# Exploring an antibody interface with an IraD/Gp25-like protein

The target is an IraD/Gp25-like domain-containing protein from Sandaracinus amylolyticus: MMRRGLFDRLESGARQIGEAESIVAHLHALLNARGIVDLTDLVHTLPDGMRSVELTIKKAIESHEPRLAQVSVRHLPGDDALRLDFQVQARLAADPRRALRLRTWVRLPGRFRVD

The starting antibody Fv is: VH: DVQLQESGPSLVKPSQTLSLTCSVTGDSVALWAWSWIRKFPGNRLEYMGFVFDDENIHYNPSLKSRISITRDTSKNQYYLDLNSVTTEDTATYYCANDDLDYWGQGTLVTVSA VL: DIVLTQSPATLSVTPGNSVSLSCRASQSISDILHWYQQKSHESPRLLIKYASMLESGIPSRFSGSGSGTDFTLSINSVETEDFGMYFCQQEYSTLKTFGGGTKLEIK

Predicted complex (target, then binder):
């Protein structure tokens, strides 16, 4: 079956890549795109500036992923001092009663992962 | 639209526990964070804390020994308990959502002997 | 704690004139400052997020500016419905704090 976008799935009713899978793939791309999320000045403020990091990620997602609304980003404690883990919750803009919950993390000074 | 409404006693005696309920419609308290804020006489606002889930709860340090914020997802409600109150806890108490863009109407709680 | 100092404490204005309200943070908070309006017997209403982003449904006569430590809420051509309390609020730290407020009243 050929992979299709969200509109194709809704119109055809055929099995397609899930909307959640498409969103996760896009979040992975946008969080790692040059100039979208810049934590350079914020990482030096940690731990006190953790809310600023959370809000920077939230703003990037809300600005570049229109299928999500009401994005919440919360830092999750972890054992690796060089890794920041975040829980992301959001509503689907097309159906606000549906929520997505996913995790993203970055290894400092590295790249984001989303799952 | 999300709606929040506070309920509970309007008068509490010193040394007792102040207990308030926030009833939420149009959203689920199982998701996102849910806040309590209070406004003292003289218009000073104080953020009291939030509940997000069992492992992500934050309290204002000035209240940490006295405050508890809990939720009941089956009733779609969340709660404030403030122990050992004094007259300085007299305030209007608000519940609010994560972004603080939806607030309840507020409930005045007076702490008086 | 991050302290927000609002000035003036009271601002008297004739409807139709423009005003600016100040909020100063005790440390840099980037642009992570929000503005609220509270009228008598009402709950706070969010006006502006992130110093300058006007919330949906808020009249365009409201605007915000600033970054770092100094922030301004501006109201062009004040209307009678605008009188009340105005609060700034920071979200830079996990502990959110509010300014002491500015009362906007009719002159």
């Amino acid at each position: 079956m050929m992979r299709r976008g969200l509109f194709d799935r809704l119109e055809s009713g055929a099995r397609q890549i899930g909307e959640a899978e498409s969103i996760v793939a896009h979040l992975h791309a946008l969080l790692n795109a040059r100039g979208i999320v810049d934590l350079t000045d914020l990482v030096h403020t940690l731990p006190d500036g953790m809310r600023s990091v959370e809000l920077t990620i939230k703003k990037a997602i809300e600005s570049h992923e229109p299928r999500l609304a009401q994005v919440s980003v919360r830092h999750l404690p972890g054992d690796d001092a060089l890794r920041l883990d975040f829980q992301v919750q959001a509503r689907l803009a097309a159906d606000p009663r549906r929520a997505l919950r996913l995790r993203t993390w970055v290894r400092l000074p590295g790249r984001f992962r989303v799952d | 639209d999300v709606q929040l409404q506070e309920s509970g006693p309007s008068l509490v005696k010193p040394s007792q526990t102040l207990s308030l309920t926030c009833s939420v419609t149009g959203d689920s308290v199982a998701l996102w964070a849910w806040s309590w804020i209070r406004k003292f006489p003289g218009n000073r606002l104080e953020y009291m804390g939030f509940v997000f889930d069992d492992e992500n709860i934050h309290y204002n340090p000035s209240l940490k020994s006295r405050i508890s914020i809990t939720r009941d997802t089956s009733k779609n409600q969340y709660y404030l308990d403030l122990n050992s109150v004094t007259t300085e806890d007299t305030a209007t108490y608000y519940c609010a959502n994560d972004d603080l863009d939806y607030w309840g109407q507020g409930t005045l709680v007076t702490v008086s002997a | 704690d991050i302290v927000l100092t609002q000035s003036p404490a009271t601002l008297s204005v004739t409807p139709g004139n423009s005003v600016s309200l100040s909020c100063r943070a005790s440390q840099s908070i980037s642009d992570i400052l929000h503005w609220y309006q509270q009228k008598s017997h009402e709950s706070p209403r969010l006006l502006i997020k992130y110093a300058s982003m006007l919330e949906s449904g808020i009249p365009s006569r409201f605007s915000g500016s600033g970054s770092g430590t100094d922030f301004t809420l501006s109201i062009n051509s004040v209307e009678t419905e605008d009188f009340g309390m105005y609060f700034c609020q920071q979200e830079y730290s996990t502990l959110k704090t509010f300014g002491g407020g500015t009362k906007l009243e009719i002159k």

The site has a helical part, including R51, S52, E54, L55, K58 and K59, and a strand part, including S72, R74, Q89 and R91. Both are rich in positive charge. Antibody residues are marked HC (heavy chain) or LC (light chain), and unmarked residues belong to the target. Numbering runs sequentially along each chain.

All structures and binding outcomes here are computed, not measured. The starting design is the first running best.

## Round 1

Q: What does LC D31E do in CDR-L1?

A: Predicted affinity falls. LC D31 forms a salt bridge with K59, and glutamate keeps the charge but adds a carbon, so reach may matter. The variant cannot be placed reliably on the target, leaving its contacts unknown.

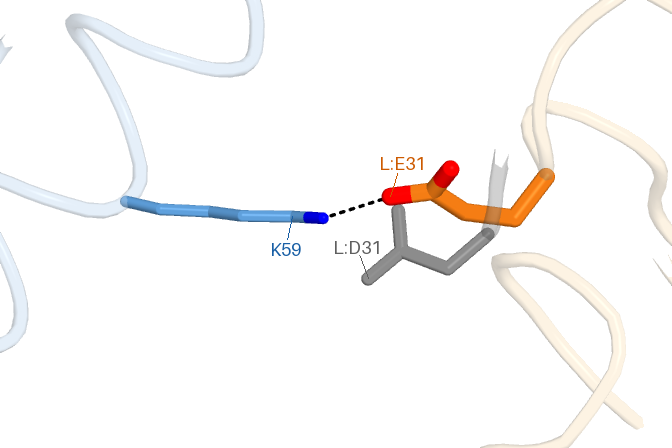
LC D31E is shown near K59, with the old side chain gray, the new one orange and target residues blue. These views use one predicted model apiece and draw its polar contacts as dashes; the text counts only contacts that most of the models share.

## Round 2

Q: How does HC F52V + LC Y92V fare?

A: It underperforms in silico. HC F52 in CDR-H2 rests against R74, Q87 and Q89, and LC Y92 in CDR-L3 against S52. Valines probably cover less of these surfaces than rings do, though either change could be responsible.

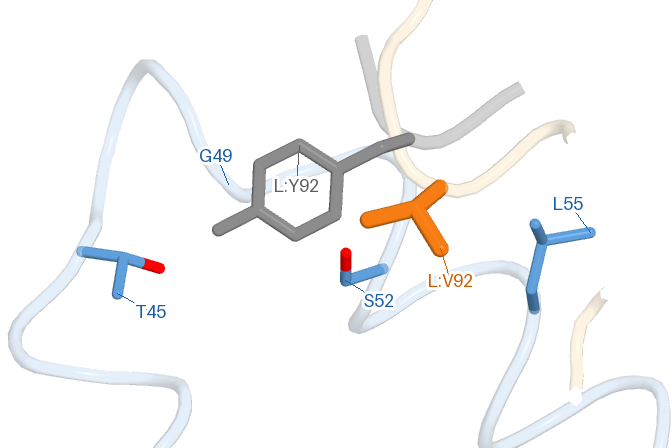
LC Y92V is shown with T45, G49, S52 and L55.

## Round 3

Q: What follows from HC D53N + LC D31L?

A: The modelled interaction gets weaker. HC D53 in CDR-H2 has no consistent partner, whereas leucine at LC 31 cannot keep the salt bridge to K59. Removing two negative charges may also reduce attraction to this basic site.

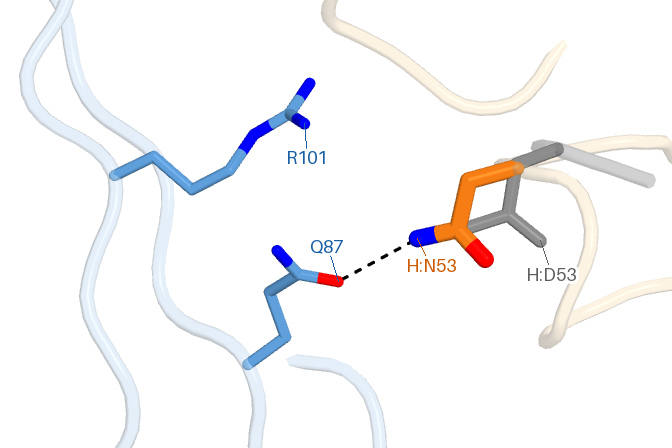
HC D53N is shown with Q87 and R101.

## Round 4

Q: What about LC T94R + LC K96P, both in CDR-L3?

A: The predicted effect is negative. LC T94 only grazes R51, and LC K96 has no stable contact. Arginine might repel R51, or proline might distort the loop, but no dependable structure settles the matter.

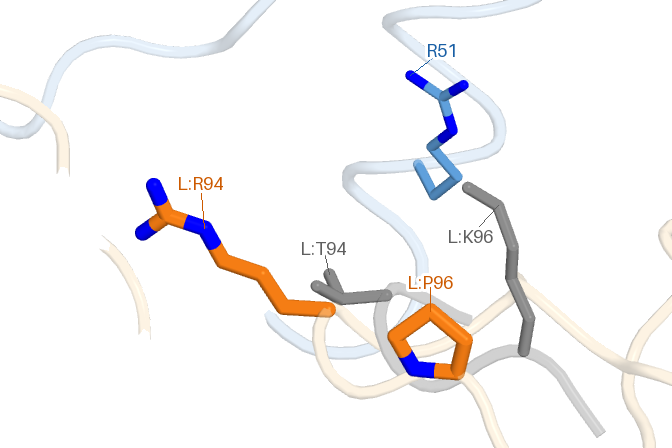
LC T94R + LC K96P is shown with R51.

## Round 5

Q: Does HC L31I in CDR-H1 make a difference?

A: It is predicted to destabilize the complex. HC L31 merely brushes Q89 and A99, so its contacts explain little. Isoleucine branches closer to the backbone, which may suit the loop less well.

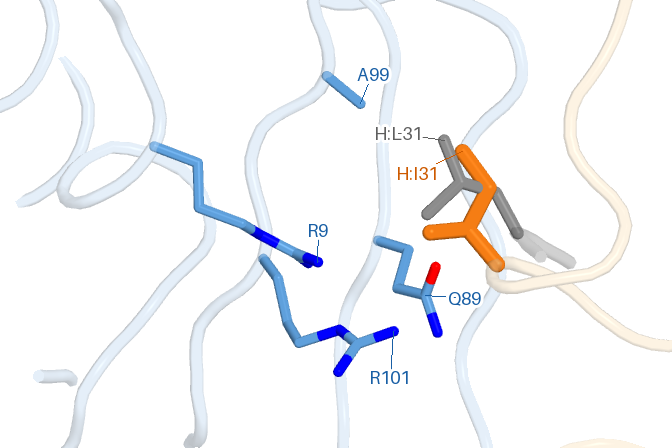
HC L31I is shown with R9, Q89, A99 and R101.

## Round 6

Q: What comes of HC V29I + LC E91D?

A: Predicted affinity drops. HC V29 in CDR-H1 makes no lasting contact, but LC E91 in CDR-L3 lies against R51 and L55 and forms a salt bridge with R51. The shorter aspartate may struggle to do both jobs, although its effect is not isolated.

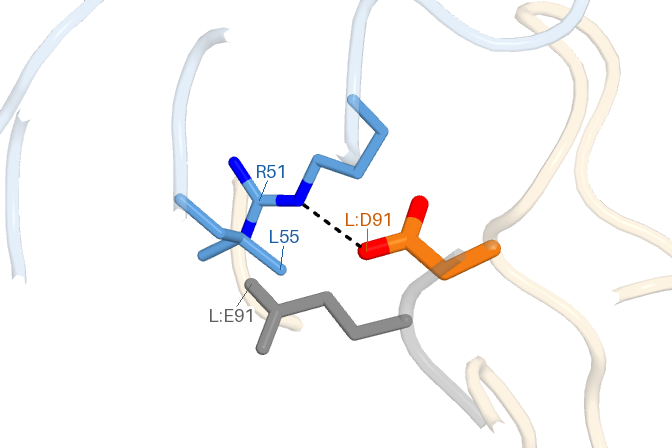
LC E91D is shown with R51 and L55.

## Round 7

Q: How does LC D31E + LC Y92D compare with the running best?

A: The pair underperforms in silico. It repeats the unfavorable lengthening of the acid that pairs with K59 and removes the ring lying against S52. The separate effect of LC Y92D is unknown.

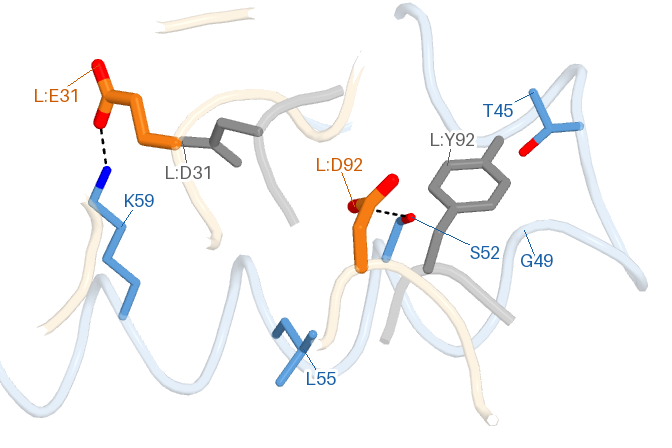
LC D31E + LC Y92D is shown with T45, G49, S52, L55 and K59.

## Round 8

Q: What does LC T94Y do in CDR-L3?

A: Predicted affinity rises, and the change enters the running best. Where threonine hardly reaches R51, tyrosine lies against M50, R51 and E54 and hydrogen-bonds to E54. A broad ring with a polar tip seems to suit this helical patch.

Elsewhere, HC L31 gains a backbone hydrogen bond to Q89, while HC W32 loses its hydrogen bonds to Q70 and Q89 and its contact with A99.

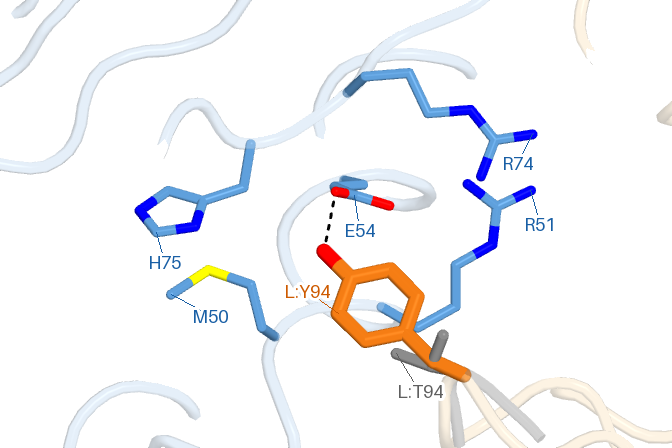
LC T94Y is shown with M50, R51, E54, R74 and H75.

## Round 9

Q: What happens with HC L31M + LC Y50H?

A: The modelled interaction gets much weaker. HC L31 bonds to Q89 through its backbone, which methionine could in principle also do. LC Y50 in CDR-L2 leans on K59, and the smaller histidine may cover that lysine poorly. Neither change can be singled out.

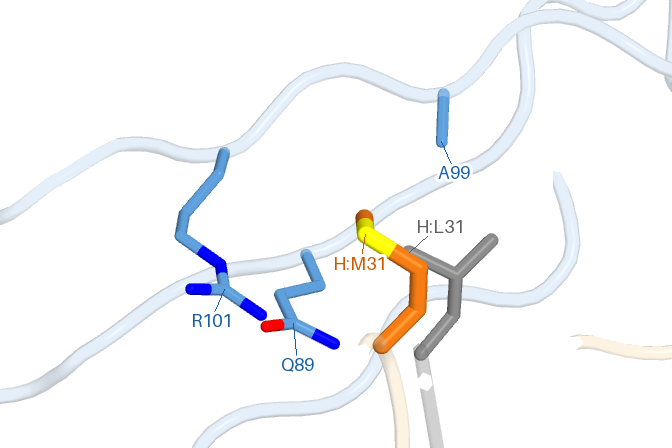
HC L31M is shown with Q89, A99 and R101.

## Round 10

Q: How does HC A33Y in CDR-H1 fare?

A: Its predicted effect is negative. HC A33 makes only glancing contact with R74, and there may be too little room here for a ring.

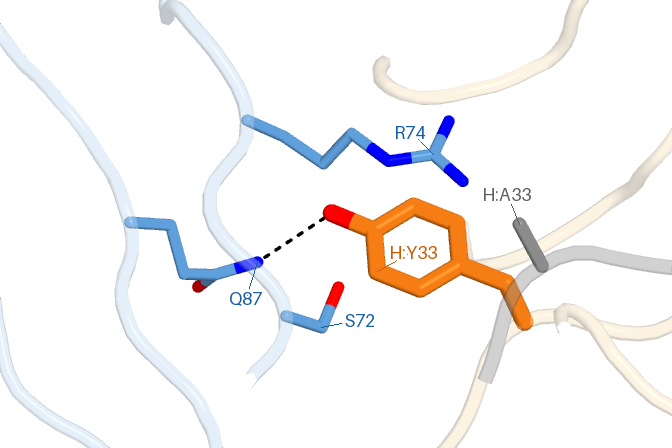
HC A33Y is shown with S72, R74 and Q87.

## Round 11

Q: What results from HC F50Y + LC Y92M?

A: Predicted affinity is about unchanged, so the running best stays. Either ring at HC 50 in CDR-H2 rests on R74. At LC 92, packing against S52 gives way to a backbone hydrogen bond with it, and LC I32 loses its own S52 contact. These shifts may roughly cancel.

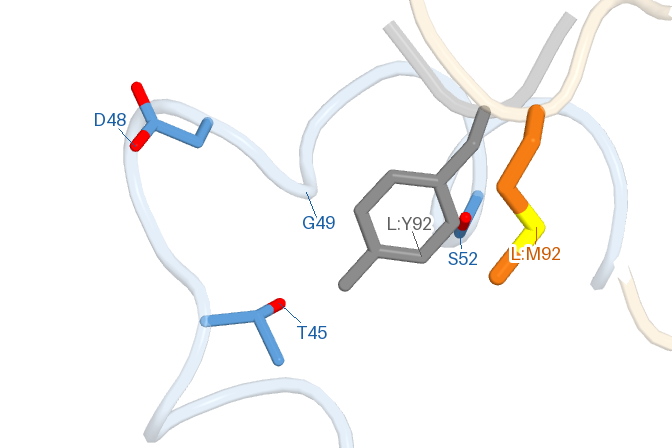
LC Y92M is shown with T45, D48, G49 and S52.

## Round 12

Q: What does HC A33I do?

A: Predicted affinity falls sharply. Alanine's faint contact with R74 seems too minor to explain this. Since isoleucine and tyrosine both add bulk, crowding is a plausible cause.

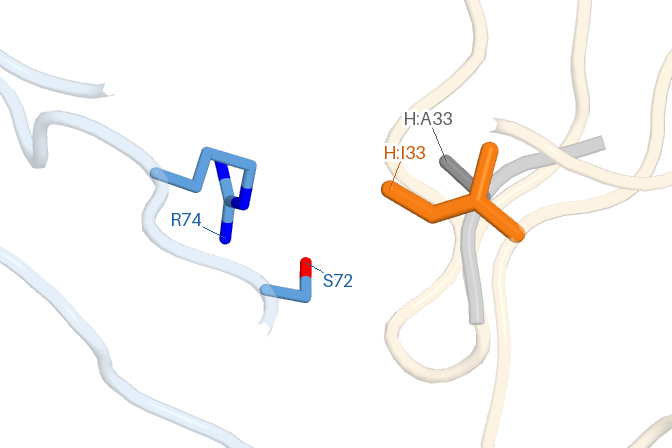
HC A33I is shown with S72 and R74.

## Round 13

Q: What about HC L31T + LC Y50R?

A: It underperforms by a wide margin in silico. Threonine branches near the backbone and might disturb the bond from HC 31 to Q89. Arginine replaces the ring against K59 with a like charge, which could repel it. Either or both may contribute.

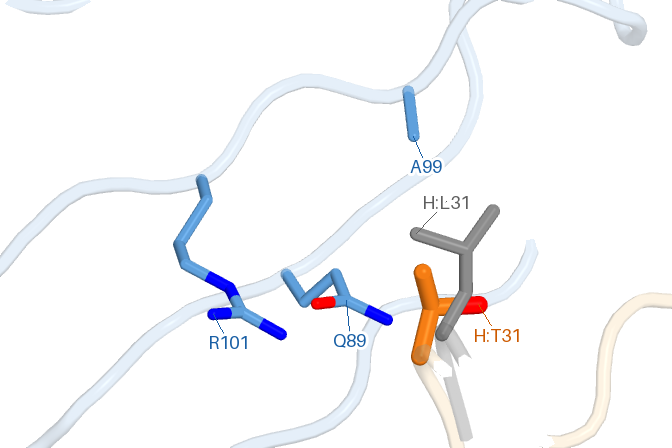
HC L31T is overlaid on the earlier design's pose, with Q89, A99 and R101.

## Round 14

Q: How does HC D98Y in CDR-H3 affect the complex?

A: It is predicted to destabilize the complex greatly. HC D98 forms a salt bridge with R74. Tyrosine removes the charge and adds a large ring, and the variant's placement is too uncertain to show which matters more.

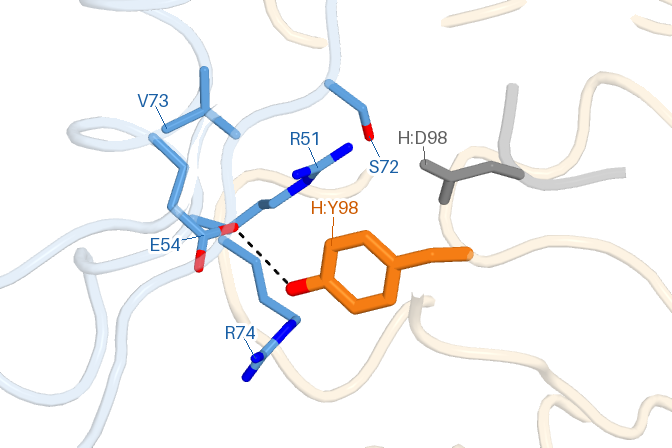
HC D98Y is shown with R51, E54, S72, V73 and R74.

## Round 15

Q: What follows from HC L31F + LC S30R?

A: The pair outperforms the running best in silico, and both changes are kept. HC F31 retains the backbone bond to Q89 and reaches the target's F7. In CDR-L1, LC S30 has no regular partner, whereas the longer LC R30 lies against L42 and hydrogen-bonds to S52. HC F52 also picks up contact with Q89. Added reach on either chain could explain the gain.

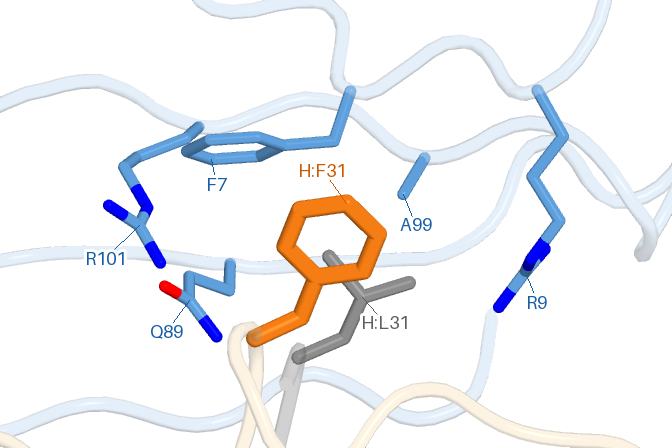
HC L31F is shown with F7, R9, Q89, A99 and R101.

## Round 16

Q: What comes of HC F31L + LC Y94S?

A: The predicted effect is strongly negative. Restoring leucine removes the ring that meets F7. Serine keeps a hydroxyl at LC 94 but is probably too short to span M50, R51 and E54 as tyrosine does. This agrees with round 8, though the two changes are not separated here.

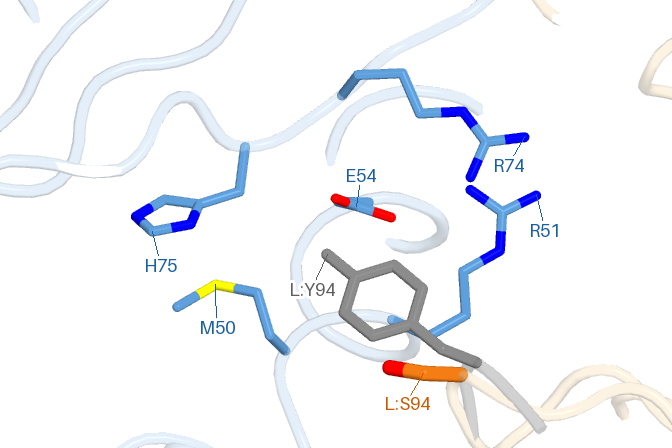
LC Y94S is shown with M50, R51, E54, R74 and H75.

## Round 17

Q: How does HC S28L + LC I32D fare?

A: The modelled interaction gets stronger, and both changes are kept. HC 28 in CDR-H1 has no persistent contact before or after. In CDR-L1, LC I32 touches S52 and L55; aspartate keeps the L55 contact, hydrogen-bonds to S52 and forms a salt bridge with K59. That makes it the likelier contributor, though it is not tested alone.

HC F31 also gains packing against Q89, LC Y50 reaches L55, and LC R30 hydrogen-bonds to T56. HC D98 loses its salt bridge to R74.

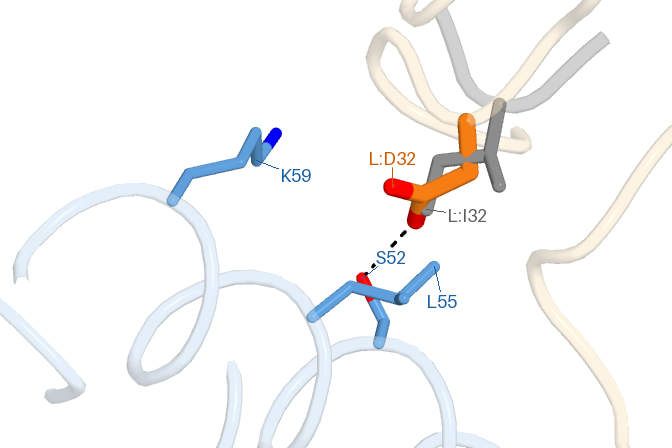
LC I32D is shown with S52, L55 and K59.

## The resulting design

The overall best carries HC S28L + HC L31F + LC S30R + LC I32D + LC T94Y. It far outperforms the start in silico, and its interface is predicted with moderate confidence.

Its sequence is: VH: DVQLQESGPSLVKPSQTLSLTCSVTGDLVAFWAWSWIRKFPGNRLEYMGFVFDDENIHYNPSLKSRISITRDTSKNQYYLDLNSVTTEDTATYYCANDDLDYWGQGTLVTVSA VL: DIVLTQSPATLSVTPGNSVSLSCRASQSIRDDLHWYQQKSHESPRLLIKYASMLESGIPSRFSGSGSGTDFTLSINSVETEDFGMYFCQQEYSYLKTFGGGTKLEIK

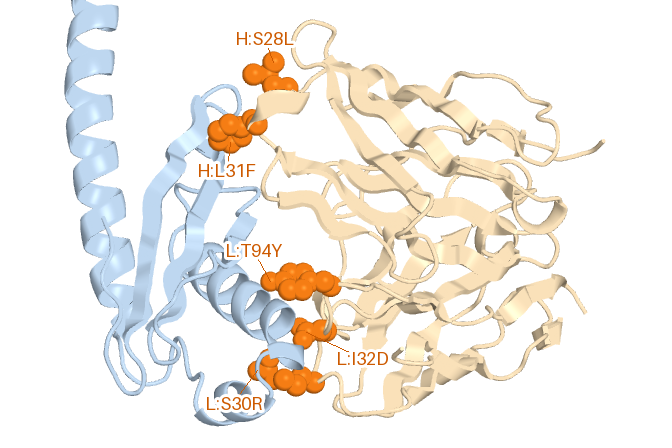
The whole final complex shows the target in pale blue and the binder in pale orange, with side chains that differ from the start as orange spheres.

## What this target wants from a binder

The predictions favor acids facing the target's basic residues: LC D31 and LC D32 at K59, LC E91 at R51, HC D99 at K58 and HC D27 at R91. The last two are supported by modelled contacts alone. Length appears to count as well as charge, most clearly at LC 31, where aspartate is preferred to glutamate.

They also favor aromatic side chains across the site. On the helical part, LC Y94 is the one gain traced to a single change, while LC Y50 covers L55 and K59, and LC Y92 covers G49 and S52. On the strands, HC F31, HC W32 and HC F52 gather around Q89. A positive residue can fit where its partners are uncharged, as LC R30 does with L42, S52 and T56.

The predictions argue against enlarging HC A33, placing isoleucine at HC 31 or placing tyrosine at HC 98, where bulk may be the problem, since the final design does without that salt bridge. Paired changes suggest, less firmly, keeping the tyrosines at LC 50 and LC 94, the ring at HC 52 and the full length of LC E91, and avoiding small side chains at LC 92.